A minibinder for a MobC relaxosome protein

The starting design is a 70-residue minibinder that lies against a helical face of its target, a MobC family plasmid mobilization relaxosome protein from the Terrabacteria group. All structures and binding effects here are computed predictions, not laboratory measurements.

Target sequence: MDTYDPNKTEQIHILLTASEKNLLRLNAAHAGCTLSEYVRQTAVYSTPPSPIIVDMDELTRLHFELRKEGVNLNQLVRAINTYGAEEVDAEVIARTIARVDAALDEVGGWIIGVREQFKRNE

Starting binder: EDEVSFVIGSRLVRFLRYQVEFAEATGDPDLPFDFEPIERLARRLAPSSPFRAELERIFRRFERLRRRRR

Computed backbone of the complex, before any changes:
């Protein structure tokens, strides 16, 4: 792979709507850099040609599933606080832990999958 | 009994760490339950337990977010 050349002698032309250009300018300003620098850093240096695909709808669904299992875990904690662990059905404890573990592992798998895309594009 | 509290404590830390990081990223600190049962369990853990300290740090992070909500 060719390395960065600090002599910036080449141009490209991109047609944008006025709204698209304003959004690009705002993004660059938010990042604290010029328009050209923003494009260079985000499109040239940040990733190779393979796009990074982030399924935010899936993350949102997994998040809500995890919250549901968290409610069950909290109810188990209430029972343990009230009655002591030995008075709570061991199979209920095991099932609650297994469901929480499964939900946590699904979220972790989603995160790892995103990280693997970043590593492959390096 | 102490083993059960330890196992549940570790899952609470994992669960609440994800939740507080998500809340910080989205600005929404709401959970469908309150912390009182978890705080009581945390006080039963040994003072040297890393789960106790970590839970207390997570609770402070939620408090900061809730204070910023109107």
């Amino acid at each position: 792979m060719d390395t960065y050349d600090p002599n910036k002698t080449e141009q490209i032309h991109i047609l944008l709507t006025a709204s698209e250009k304003n959004l690009l300018r705002l993004n660059a300003a938010h990042a604290g850099c010029t328009l050209s620098e923003y494009v260079r850093q985000t499109a040239v240096y940040s990733t190779p040609p393979s796009p990074i695909i982030v399924d935010m709808d899936e993350l949102t669904r997994l998040h809500f599933e995890l919250r549901k299992e968290g409610v069950n875990l909290n109810q188990l904690v209430r029972a343990i606080n009230t009655y002591g662990a030995e008075e709570v059905d061991a199979e209920v404890i095991a099932r609650t832990i297994a469901r929480v573990d499964a939900a946590l592992d699904e979220v972790g798998g989603w995160i790892i999958g995103v990280r693997e895309q970043f590593k492959r594009n390096e | 009994e102490d083993e059960v509290s330890f196992v549940i404590g570790s899952r609470l830390v994992r669960f609440l760490r994800y939740q507080v990081e998500f809340a910080e990223a989205t600005g929404d600190p709401d959970l469908p339950f309150d912390f009182e049962p978890i705080e009581r369990l945390a006080r039963r853990l040994a003072p040297s337990s890393p789960f106790r300290a970590e839970l207390e740090r997570i609770f402070r992070r939620f408090e900061r977010l809730r204070r910023r909500r109107r």

The binder's first helix runs along a largely nonpolar strip of the target, with binder R11 and R14 forming salt bridges to target D101 and D105. The following loop covers target R67, G70, V71 and N74, and the second helix rests on target V77, R78 and N81. Each mutant is made from, and compared with, the best design so far, called the template.

Q: Binder V4, in the first helix, rests on target A85. Suppose V4I were present. Would the binder become a poorer one?

A: No, it is predicted to be about as good as before, and the template stays. I4 keeps target A85 and reaches I93, while binder R14 adds a salt bridge to target D101. The extra methylene seems to fit without paying off.

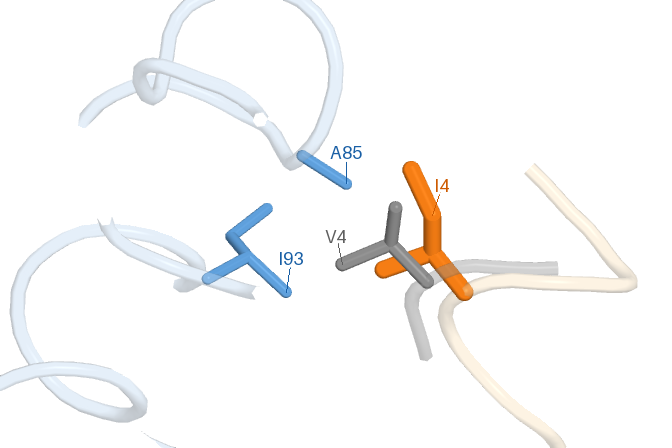
V4I near target A85 and I93, with the old binder laid onto the new pose; old side chains are gray, new ones orange and target residues blue. The close-ups each come from a single predicted structure, whose polar contacts are dashed; only those that persist from model to model count as bonds in the text.

Q: Binder Q19, in the first helix, grazes target H63, L66 and R67, and R40, in the second, lies against target N81. What is the expected binding outcome of Q19N with R40K?

A: Probably much diminished binding, and the mutant has no reliable pose. Asparagine shortens the reach of glutamine, and lysine lacks arginine's broad guanidinium group, but either change could be responsible.

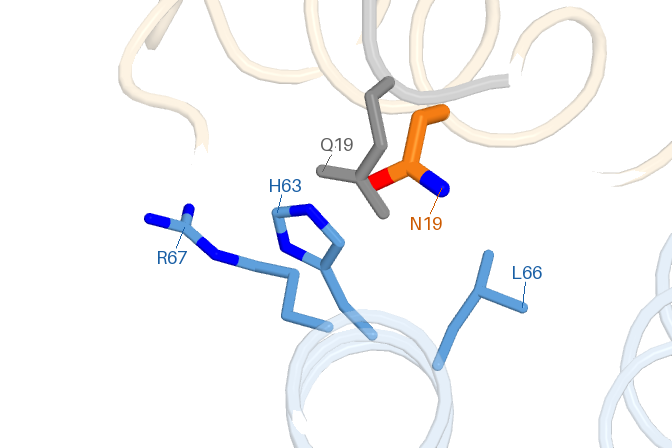
Q19N with target H63, L66 and R67.

Q: Binder F33, in the loop, covers target G70, V71 and N74. Would F33H, together with R40K beside target N81, disrupt binding?

A: Yes, severe disruption is predicted, with no dependable placement on the target. Glycine leaves a shallow surface that plausibly suits a nonpolar ring better than polar histidine, although R40K may contribute.

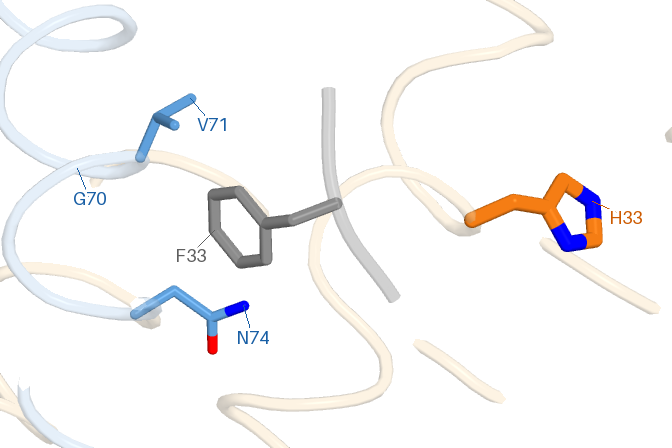
F33H near target G70, V71 and N74, with the mutant laid onto the template's pose.

Q: Binder F15, midway along the first helix, sits on target L66 and G70. Does F15R, with R40N beside target N81, compromise binding relative to the template?

A: Yes, it badly compromises predicted binding, and no convincing complex emerges. Burying a charge against leucine and glycine is probably costly, though the shorter side chain at binder position 40 could also matter.

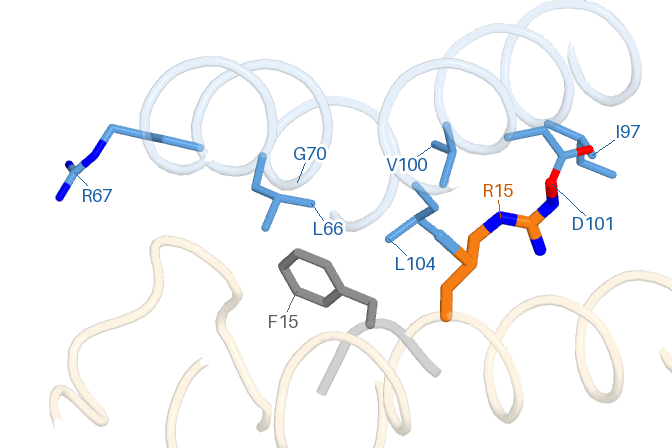
F15R with target L66, R67, G70, I97, V100, D101 and L104.

Q: Assess whether F15R damages binding when paired with R40K, again replacing the ring on target L66 and G70 and the arginine on target N81.

A: It does; modelled binding suffers greatly and the pose is uncertain. Keeping a positive charge at position 40 does not rescue F15R. Every mutant so far with R40K also carries another mutation, so its own cost is unknown.

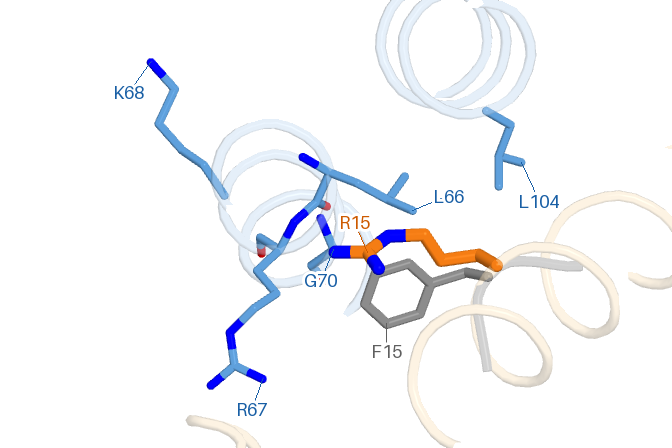
F15R near target L66, R67, K68, G70 and L104, with the mutant laid onto the template's pose.

Q: Binder R14, in the first helix, leans on target L104 and forms a salt bridge with D105. Suppose R14Y were present. Would the binder become a poorer one?

A: Yes, a far poorer one in the prediction, with no trustworthy pose. Arginine offers a flexible stem to the leucine and a positive tip to the aspartate. Tyrosine is rigid and uncharged, so it probably cannot do both jobs.

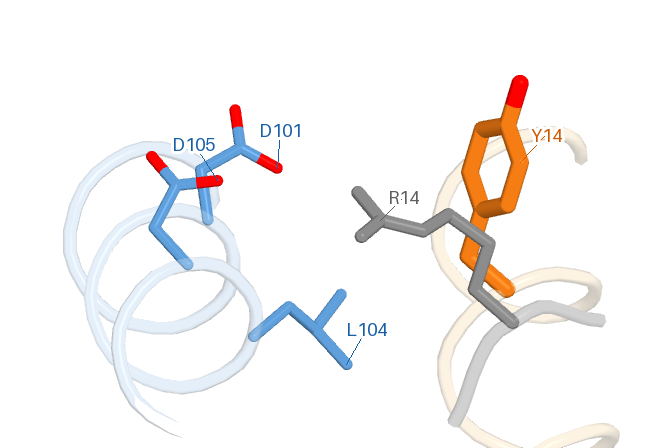
R14Y with target D101, L104 and D105.

Q: Binder Y18, in the first helix, contacts target L66 and V107, while F33 covers target G70, V71 and N74. What is the expected binding outcome of Y18F with F33I?

A: Probably diminished binding. F18 keeps only target V107, and I33 keeps G70 and N74, but both I33 and binder P32 lose target V71. Branched isoleucine may cover this patch less well than a flat ring, although neither mutation is tested alone.

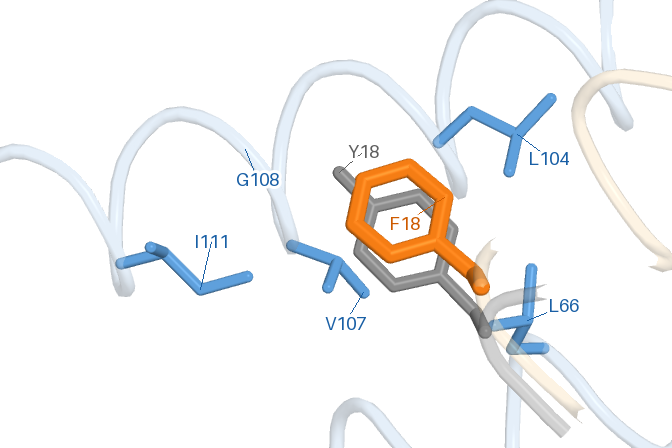
Y18F with target L66, L104, V107, G108 and I111.

Q: Binder I8, in the first helix, lightly brushes target L76, V77, I80 and I97. Would I8K disrupt binding?

A: Yes, binding is expected to be heavily disrupted, and the binder finds no settled position. Those neighbors are all hydrophobic, so lysine's charge would probably be buried without a partner. Even a lightly touching residue can have strict requirements.

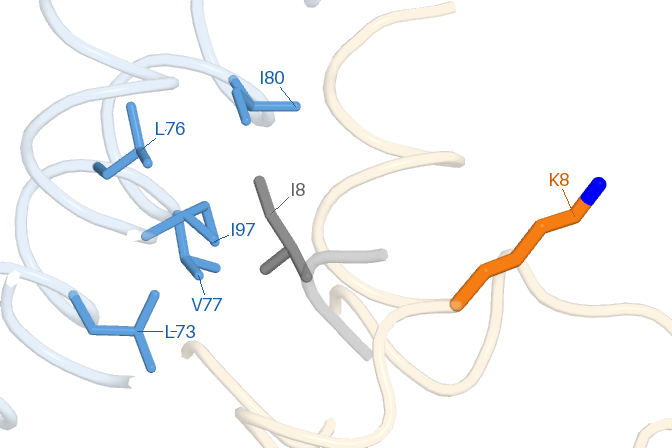
I8K near target L73, L76, V77, I80 and I97, with the mutant laid onto the template's pose.

Q: Binder F35, early in the second helix, has no consistent contact with the target. Does F35L compromise binding relative to the template?

A: No, it is a predicted improvement and becomes the template. L35 also stays off the target. Binder R14 gains a salt bridge to target D101, but it did so with V4I to no benefit, so the contacts do not explain the result. A change in the binder's own packing is one possibility.

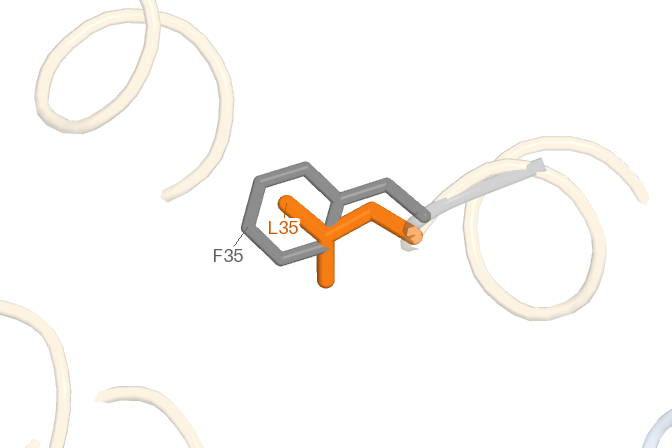
F35L, with no target residue close enough to be drawn.

Q: Late in the first helix, binder E21 makes no lasting target contact and F22 rests on target H63. Assess whether E21Q with F22W damages binding.

A: It doesn't; predicted binding improves, and both mutations join F35L in the template. W22 spreads over target L26, L59, T60 and H63 and hydrogen-bonds to H63, while binder Y18 loses a hydrogen bond to that histidine. Q21 only skims target L26. The larger indole, with its NH donor, is a plausible cause, but removing the charge of E21 may help too.

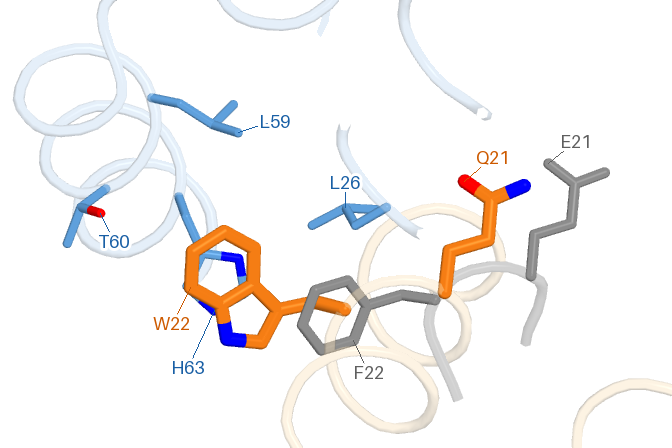
F22W and E21Q with target L26, L59, T60 and H63.

Q: In the template's first helix, I8 now nestles against target L76 and I97, while A25 touches target L26 and makes a backbone hydrogen bond to N22. Suppose I8V and A25L were present. Would the binder become a poorer one?

A: Yes, a poorer one by prediction. V8 makes only glancing contacts, and L25 trades alanine's partners for a faint touch on target M56 and L59. Binder V4 gains target I93 and binder D30 forms a salt bridge with target R67, without compensating. Valine may be too short, leucine too bulky, or both.

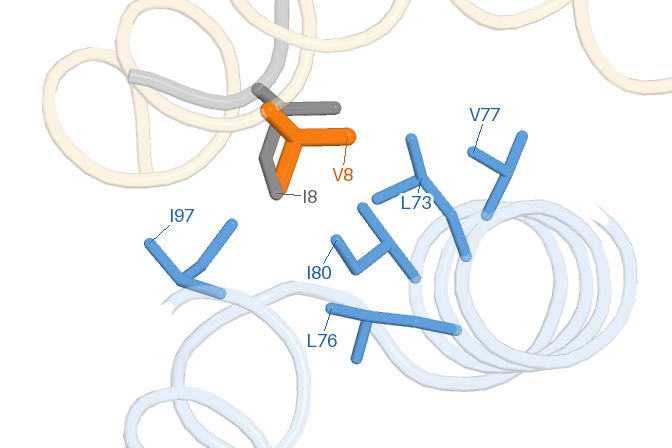
I8V with target L73, L76, V77, I80 and I97.

Q: Binder Y18 lies on target L66 and V107, and W22 spans target L26, L59, T60 and H63. What is the expected binding outcome of Y18T with W22F?

A: Probably sharply diminished binding. T18 retains only target L66. F22 touches target L59, H63 and V107 but gives up L26, T60 and the hydrogen bond. Binder F15 gains target L73, and binder V4 leaves target A85. Shrinking two neighboring aromatics may leave this end of the helix poorly anchored.

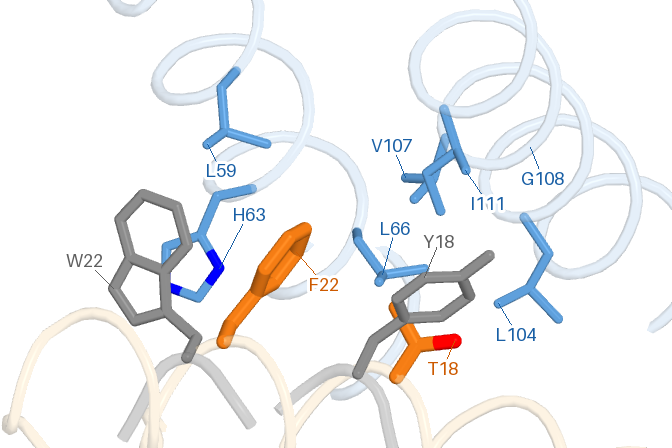
W22F and Y18T with target L59, H63, L66, L104, V107, G108 and I111.

Q: Would F33R, replacing the loop's ring over target G70, V71 and N74, disrupt binding?

A: Yes, computed binding is severely disrupted, and no credible pose remains. This mutation stands alone, so position 33 itself matters. Together with the histidine and isoleucine mutants, it suggests that the patch prefers a flat, nonpolar ring.

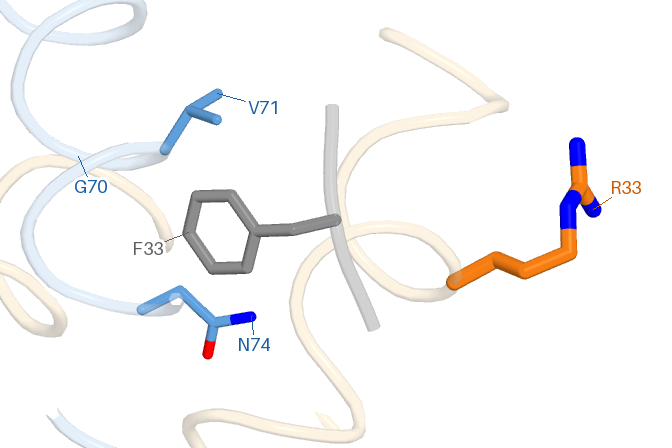
F33R near target G70, V71 and N74, with the mutant laid onto the template's pose.

Q: Does Y18T alone, removing the ring that meets target L66 and V107, compromise binding relative to the template?

A: No, it roughly matches it in predicted binding, and the template keeps Y18. T18 holds target L66 and lets go of V107, so the ring appears dispensable here. This points to W22F as the main cause of the earlier paired loss, at least alongside T18.

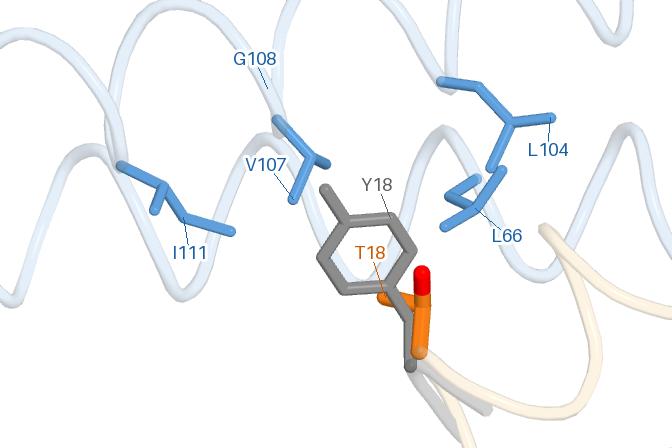
Y18T with target L66, L104, V107, G108 and I111.

Q: Binder Y18 meets target L66 and V107, and A25 sits by target N22 and L26. Assess whether Y18T with A25L damages binding.

A: It does; predicted binding suffers. T18 shifts to target L104 and V107, and L25 touches target L26, W110, I111 and V114. Binder F15 gains target L73 and L104, and W22 gains target L62, but the hydrogen bonds to target N22 and H63 disappear. Since Y18T alone is tolerated, leucine is the likelier cause, perhaps by nudging the helix out of place.

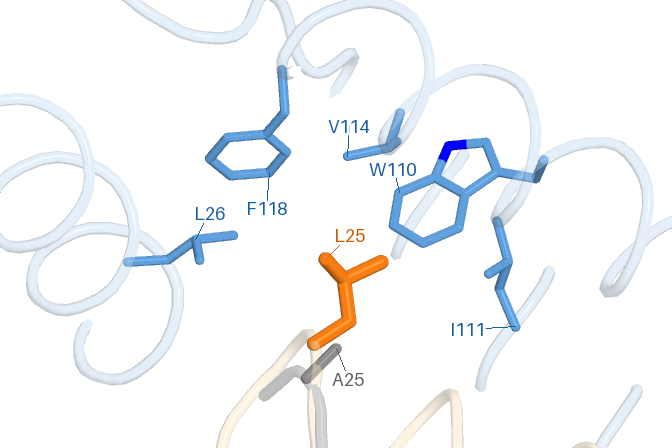
A25L near target L26, W110, I111, V114 and F118, with the old binder laid onto the new pose.

Q: In the first helix, binder L12 presses on target L73 and V77, and Q21 skims target L26. Suppose L12T and Q21H were present. Would the binder become a poorer one?

A: Yes, it is predicted to be far poorer, with no reliable pose. Short, polar threonine probably cannot replace leucine against two hydrophobic side chains, though Q21H may share the blame.

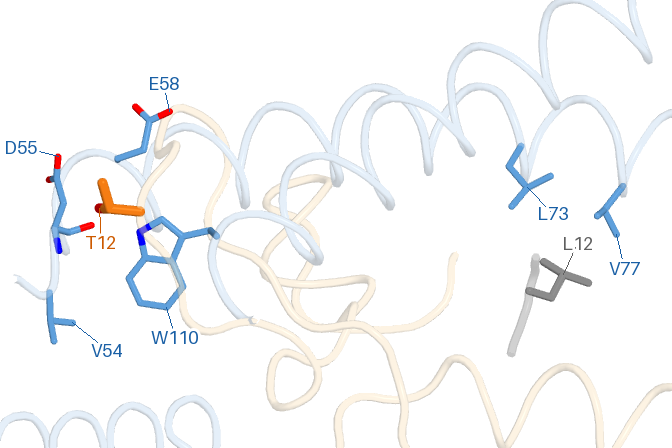
L12T near target V54, D55, E58, L73, V77 and W110, with the mutant laid onto the template's pose.

The best design overall carries E21Q, F22W and F35L. It is predicted to bind far better than the starting design, and its interface is modelled with confidence.

Final binder: EDEVSFVIGSRLVRFLRYQVQWAEATGDPDLPFDLEPIERLARRLAPSSPFRAELERIFRRFERLRRRRR

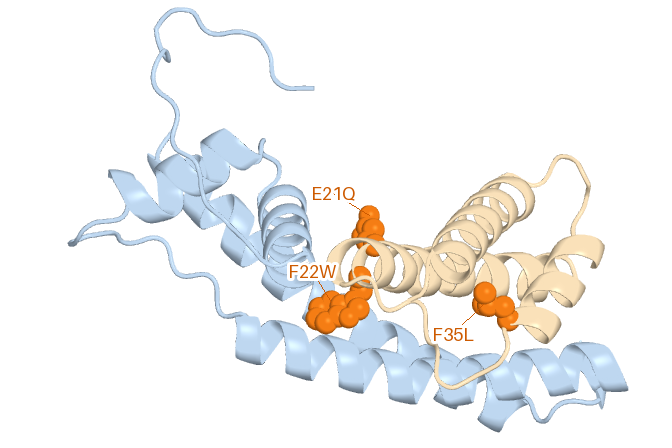
The final complex, with the target pale blue, the binder pale orange and the side chains that differ from the start as orange spheres.

Against this target, the predictions favor a hydrophobic stripe along the binder's first helix: I8 against target L76 and I97, L12 against L73 and V77, and F15 over L66 and G70. Beside it, binder R11 and R14 supply nonpolar stems and positive tips for target D101 and D105. Toward the helix's end, they favor tryptophan at 22, covering target L26, L59, T60 and H63, and a small alanine at 25. The loop does best with phenylalanine at 33 over target G70, V71 and N74, and leucine is preferred to phenylalanine at 35, off the interface.

Binder position 4 tolerates isoleucine, and position 18 threonine. The predictions argue most directly against a positive charge at 8 or 33 and against tyrosine at 14. On the evidence of paired mutations, they also discourage arginine at 15, threonine at 12, a smaller ring at 22 and extra bulk at 25, and they give no reason to replace R40 beside target N81.